# Reading a nanobody interface on a DUF4031 protein

The surface this nanobody covers is a mix of helix, strand and loop on a DUF4031 domain-containing protein from Pseudomonadota. The helices present a patch of leucine, isoleucine and alanine bordered by polar and basic side chains. Nearby lie aromatic residues, methionine and exposed backbone groups.

Target sequence: MTVYVDTMRAPFRGMVMCHMVADTSEELLAMADRIGVARRWIQKAGTAHEHFDISLSKRQLAVAAGAVEIDRRRLAQLLRAKQHTISARKADTRPS

Starting nanobody: QVQLVESGGGMVQPGGSLRLSCAASGFTFSDHAMSWVRRAPGKGPEWVSTVNGNNGLTSYAESVEGRFTISRDNAKNTLYLQMNSLKPEDTALYYCAKDDERSPPTGKKYWGQGTQVTVSS

Residues are numbered sequentially along each chain, without an antibody numbering scheme. At the start, the binder's CDR2 and framework W47 lie against the helical patch, while CDR3 reaches from target S57 toward A38, W41 and F52.

All structures and outcomes here are computed, from predicted complexes assessed at their interface, and none is measured. Each trial makes one substitution in the binder and is compared with the template, meaning the best design so far.

## CDR3 and the surface around target A38 and W41

E101K is predicted to destabilize the complex. Binder E101 makes a backbone-to-backbone hydrogen bond with target A38, whereas the lysine variant cannot be placed reliably. A positive charge may be unwelcome near target R40 and K58, although no dependable structure confirms this.

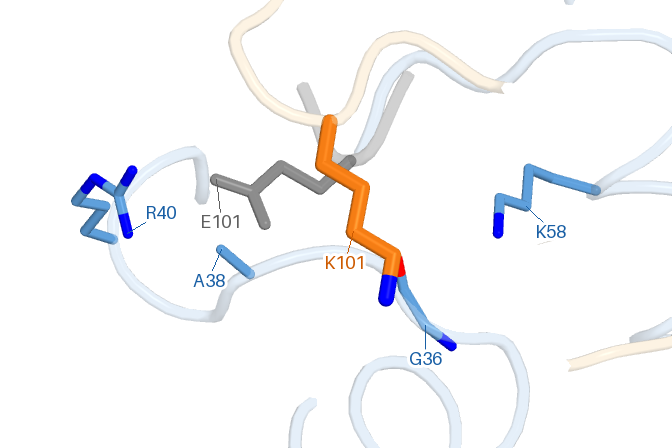
E101K laid onto the template's pose, with the old side chain gray, the new one orange, and target G36, A38, R40 and K58 blue. Here and below, any dashes link polar atoms that lie close in one sampled model; the text counts only contacts that most of the models share.

K109L brings a large predicted loss. Binder K109 has no consistent contact with the target, yet exchanging its charge for a hydrophobic side chain leaves the binding mode uncertain. The contacts do not explain this result.

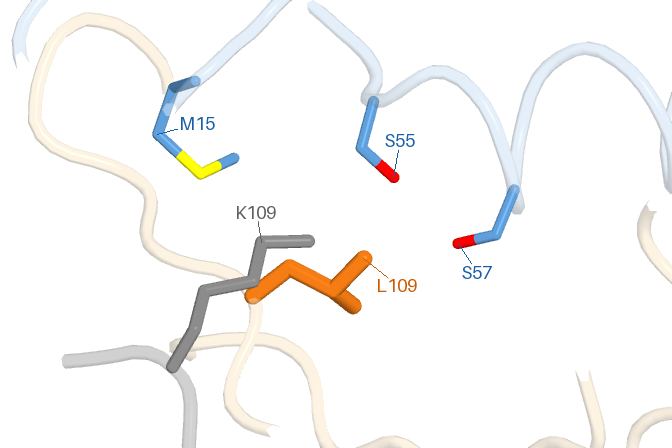
K109L with target M15, S55 and S57.

With R102W, predicted binding is much weaker. Binder R102 rests against target W41, and the tryptophan variant finds no convincing position. Arginine offers an aromatic ring a flexible chain and a flat, positively charged tip, which a rigid indole may be unable to replace.

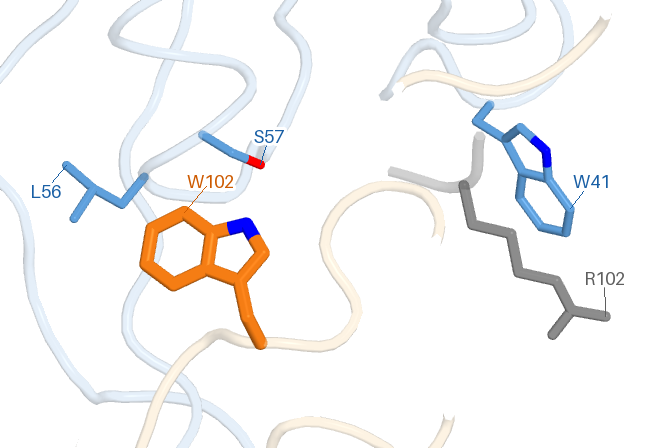
R102W laid onto the template's pose, with target W41, L56 and S57.

With E101S, the modelled interface improves, and this variant becomes the template. In place of glutamate's backbone bond to target A38, serine only grazes target G36, V37 and K58, and binder L57 loses contact with target A64.

These contacts give no obvious reason for the gain. The A38 bond needs no particular side chain, however, and it reappears in later models containing S101. A small, neutral residue may simply be easier to accommodate here than a long one of either charge.

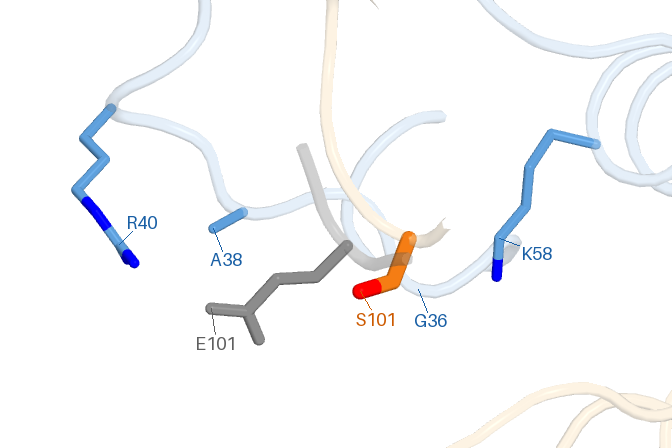
E101S with target G36, A38, R40 and K58.

S103L gives a predicted loss. Binder S103 sits against target W41 and F52 and hydrogen-bonds to the backbone of D53, while leucine only brushes target M17, W41 and D53. Despite the aromatic surroundings, the added hydrocarbon apparently cannot make up for a well-placed hydroxyl.

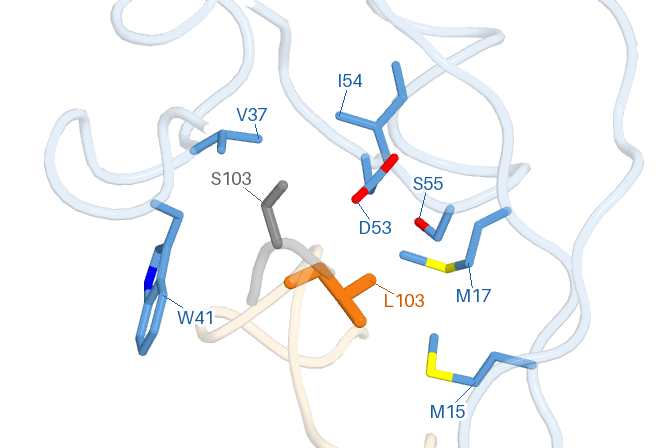
S103L with target M17, W41, D53 and neighbouring residues.

## The helical face and its charged borders

L57V is predicted to destabilize the complex severely. In CDR2, binder L57 makes a hydrophobic contact with target L61, and the valine variant has no trustworthy placement. Valine is also hydrophobic, but it is shorter and branches closer to the backbone, so reach and shape probably matter here.

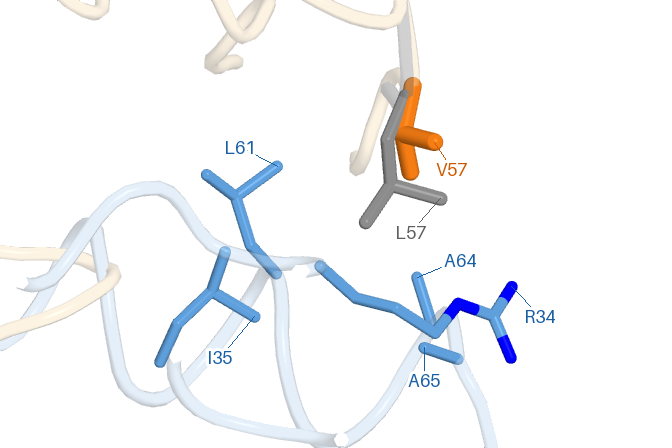
L57V laid onto the template's pose, with target R34, I35, L61, A64 and A65.

With D99Y, the modelled interface deteriorates sharply. In this template, D99 of the binder's CDR3 forms a salt bridge with target K58. Tyrosine removes the negative charge and adds a bulky ring, and either change could be why the prediction does not settle on a bound arrangement.

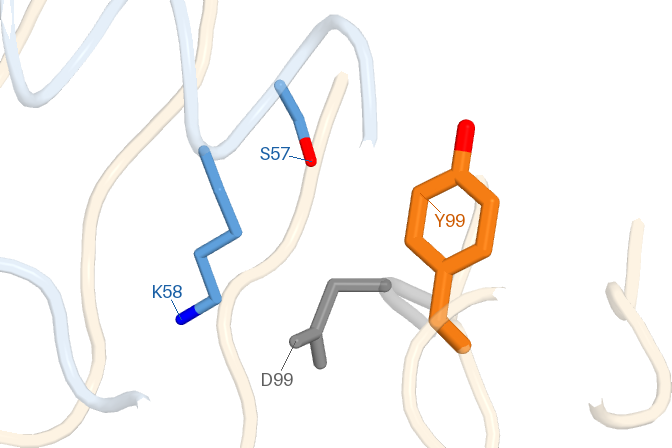
D99Y laid onto the template's pose, with target S57 and K58.

G56D is predicted to stabilize the complex and joins E101S in the template. Binder G56, in CDR2, has no lasting partner, whereas aspartate forms a salt bridge with target R34.

Its neighbours adjust too. Binder L57 gains contact with target R34 and A64, and binder W47 with target S57. Meanwhile, binder N52 leaves target L61, and binder N55 loses its hydrogen bond to the target's R34 backbone. The new charge pair is the likeliest source of the benefit, though the repacking may contribute.

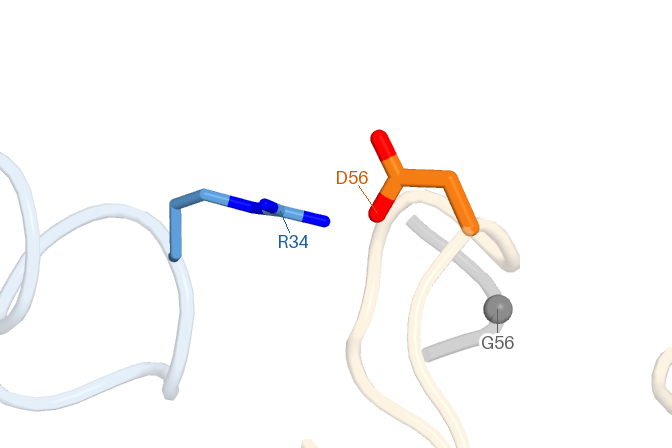
G56D with target R34.

## The CDR3 tip, near target M17 and F52

With S103F, predicted binding is weaker. Serine's contact with target F52 and its hydrogen bond to the D53 backbone give way to a ring lying against target M17, W41 and D53. Binder P105 picks up target M15, but binder W47 leaves target S57. The backbone hydrogen bonds from binder D100 to target K58 and from binder S101 to target A38 also disappear. The ring seems to win its contacts at the expense of the loop's polar attachments.

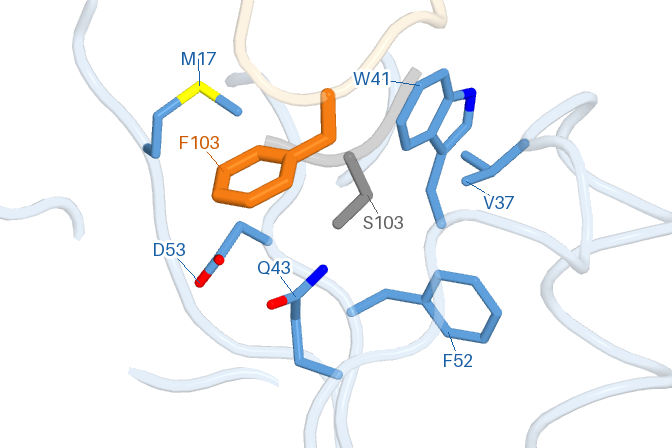
S103F with target M17, V37, W41, Q43, F52 and D53.

R102Y produces a predicted loss. Arginine lies on target W41, while tyrosine lies on target M17 instead. Binder D99 no longer packs against target K58, binder D100 loses its backbone bond to that lysine, and binder S103 parts from target F52. This suggests that an aromatic residue here disturbs the seating of the wider loop.

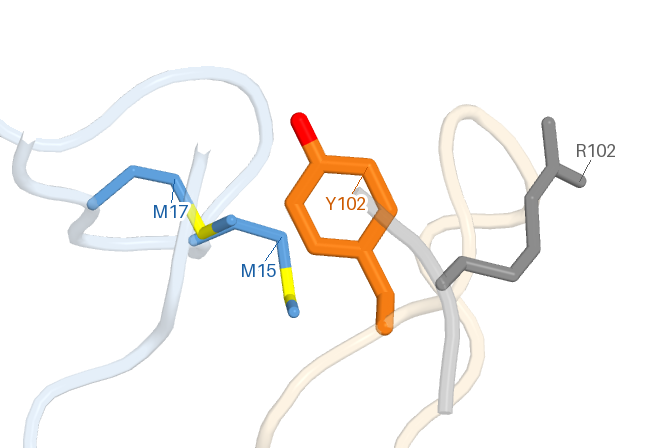
R102Y with target M15 and M17, the template laid onto the variant's pose.

R102N is predicted to destabilize the complex. Asparagine touches target W41, as arginine does, but the backbone bond from binder D100 to target K58 is lost. So are the contacts of binder S103 with target F52 and binder P104 with target M17. Touching W41 is apparently not enough, and arginine's length or charge may help keep its neighbours in place.

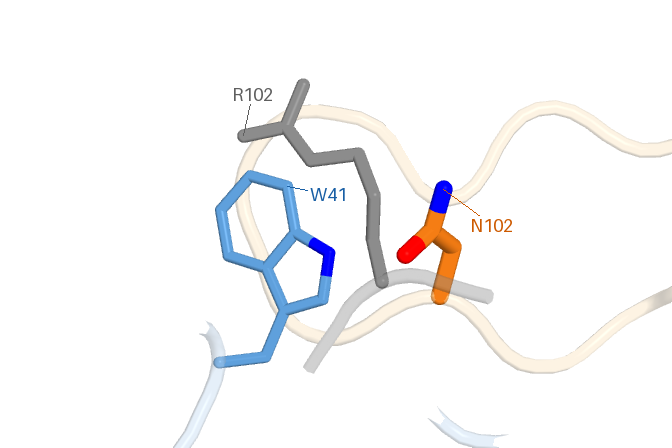
R102N with target W41.

## Along the target helix from S57 to A65

T50Y causes a large predicted loss. Binder T50, in CDR2, fits against target S57 and L61, and the tyrosine variant yields no reliable complex. Threonine's hydroxyl and methyl suit this partly polar, partly hydrophobic spot, where there is probably little room for a ring.

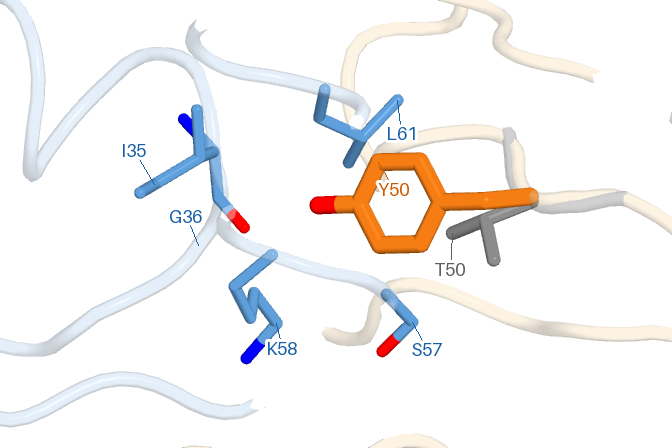
T50Y laid onto the template's pose, with target I35, G36, S57, K58 and L61.

With L57W, predicted binding is far weaker. The template's leucine nestles among target R34, L61, A64 and A65, while tryptophan leaves the nanobody's position in doubt. Taken with the valine result, this points to a patch that selects for shape as well as hydrophobicity.

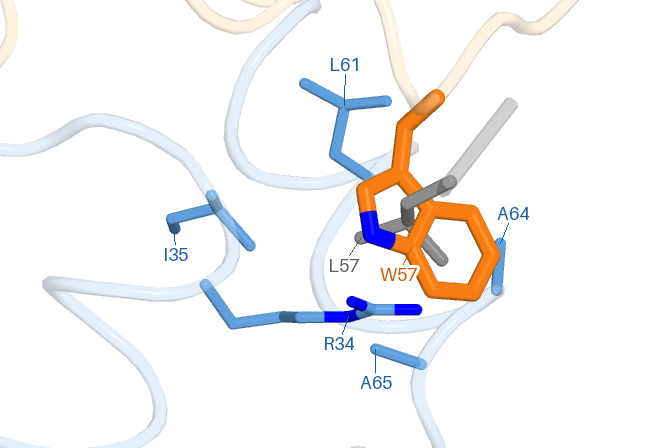
L57W with target R34, I35, L61, A64 and A65.

D99E brings a predicted gain and is carried into the template alongside G56D/E101S. Both acids hydrogen-bond to target S57 and lie against target K58, so the contacts alone do not account for the difference. Glutamate keeps the charge that tyrosine removes, and its extra methylene may let it reach the same partners with less strain.

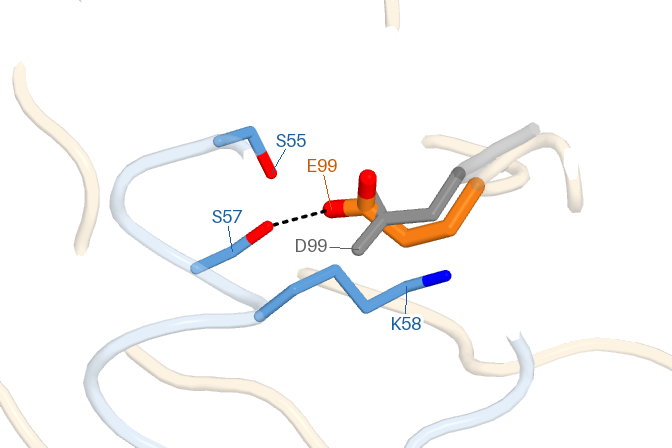
D99E with target S55, S57 and K58.

With L57Y, the modelled interface deteriorates. Leucine here contacts target L61, A64 and A65, whereas tyrosine keeps only A65 from that patch and leans on target R34. The salt bridge between binder D56 and target R34 is also lost. The ring thus appears both to fit the patch poorly and to disrupt the adjacent charge pair.

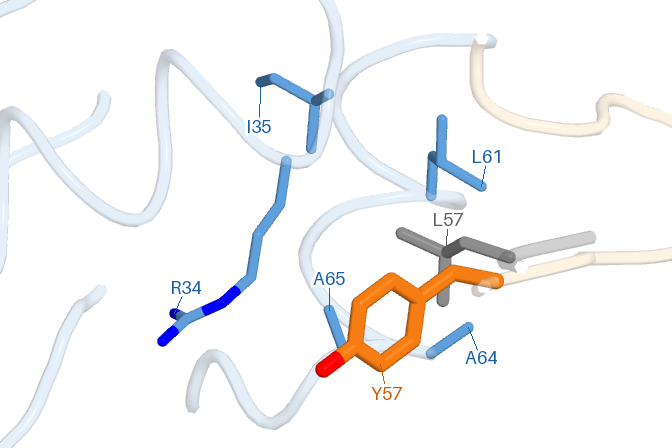
L57Y with target R34, I35, L61, A64 and A65.

## Where binder serines meet the target backbone

S59N leaves predicted binding essentially unchanged, and the template keeps serine. Either residue at this CDR2 position rests on target Q60 and hydrogen-bonds to its backbone. Asparagine trades contact with target L61 for A64, apparently an even exchange.

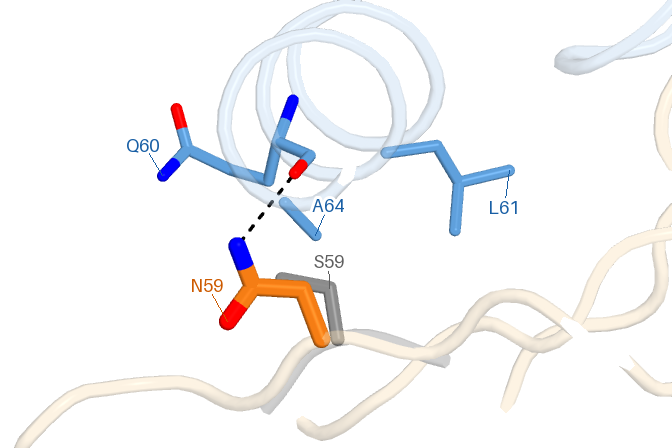
S59N with target Q60, L61 and A64.

S103E is predicted to destabilize the complex. In this template, binder S103 hydrogen-bonds to target Q43 and the D53 backbone while touching F52. Glutamate only skims target W41, and a new contact between binder P104 and that tryptophan does not compensate. As with leucine and phenylalanine, the likely problem is a larger side chain that lacks serine's hydroxyl.

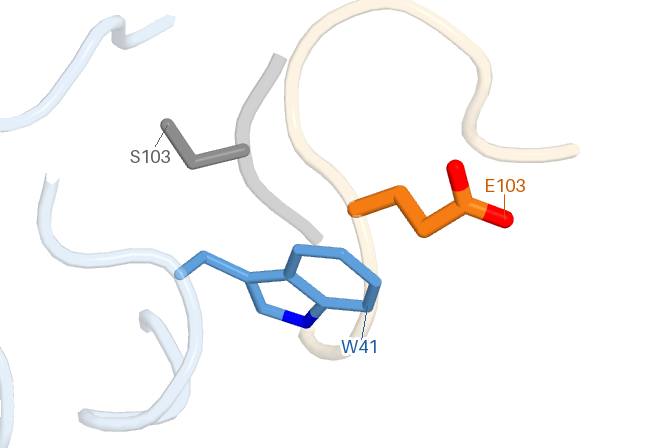
S103E with target W41, the template laid onto the variant's pose.

## The interface as a whole

The best design of the series is G56D/D99E/E101S. Its predicted binding is much stronger than that of the starting nanobody, although the modelled interface is only moderately certain.

Final nanobody: QVQLVESGGGMVQPGGSLRLSCAASGFTFSDHAMSWVRRAPGKGPEWVSTVNGNNDLTSYAESVEGRFTISRDNAKNTLYLQMNSLKPEDTALYYCAKEDSRSPPTGKKYWGQGTQVTVSS

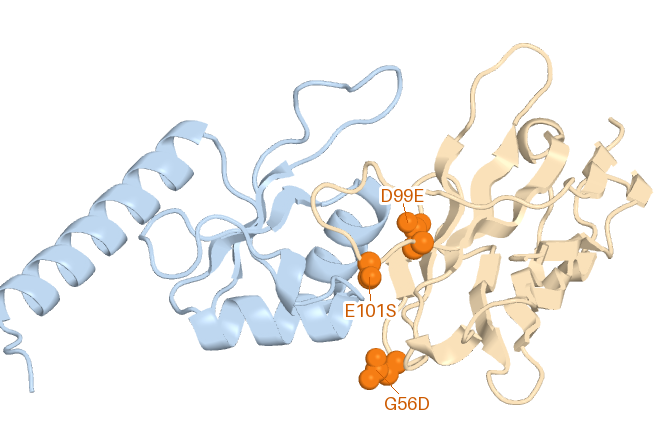
The final complex, with the target pale blue, the binder pale orange and the G56D/D99E/E101S side chains as orange spheres.

On the helical face, the predictions favor closely fitting side chains flanked by acids. Binder W47, T50 and L57 cover the stretch from target S57 to A65, with leucine preferred at binder position 57 over both smaller and larger replacements. Binder D56 pairs with target R34, and binder E99 meets target S57 and K58. Binder N52 and S59 add hydrogen bonds to the target backbone, and asparagine serves about as well at position 59.

At the CDR3 tip, they favor a small, neutral serine at 101, arginine at 102 against target W41, and serine at 103 to bond with target Q43 and the D53 backbone. The backbone of binder D100 and S101 ties the loop to target K58 and A38, while binder P104 and P105 cover target M17, I54 and S55.

The substitutions to avoid, on these predictions, are aromatic rings at binder positions 50, 57, 99, 102 and 103, along with valine at 57, lysine at 101, asparagine at 102, and leucine or glutamate at 103. Binder K109 is also preferred over leucine despite having no steady partner. Overall, the models favor matched charges and preserved backbone hydrogen bonds over added bulk.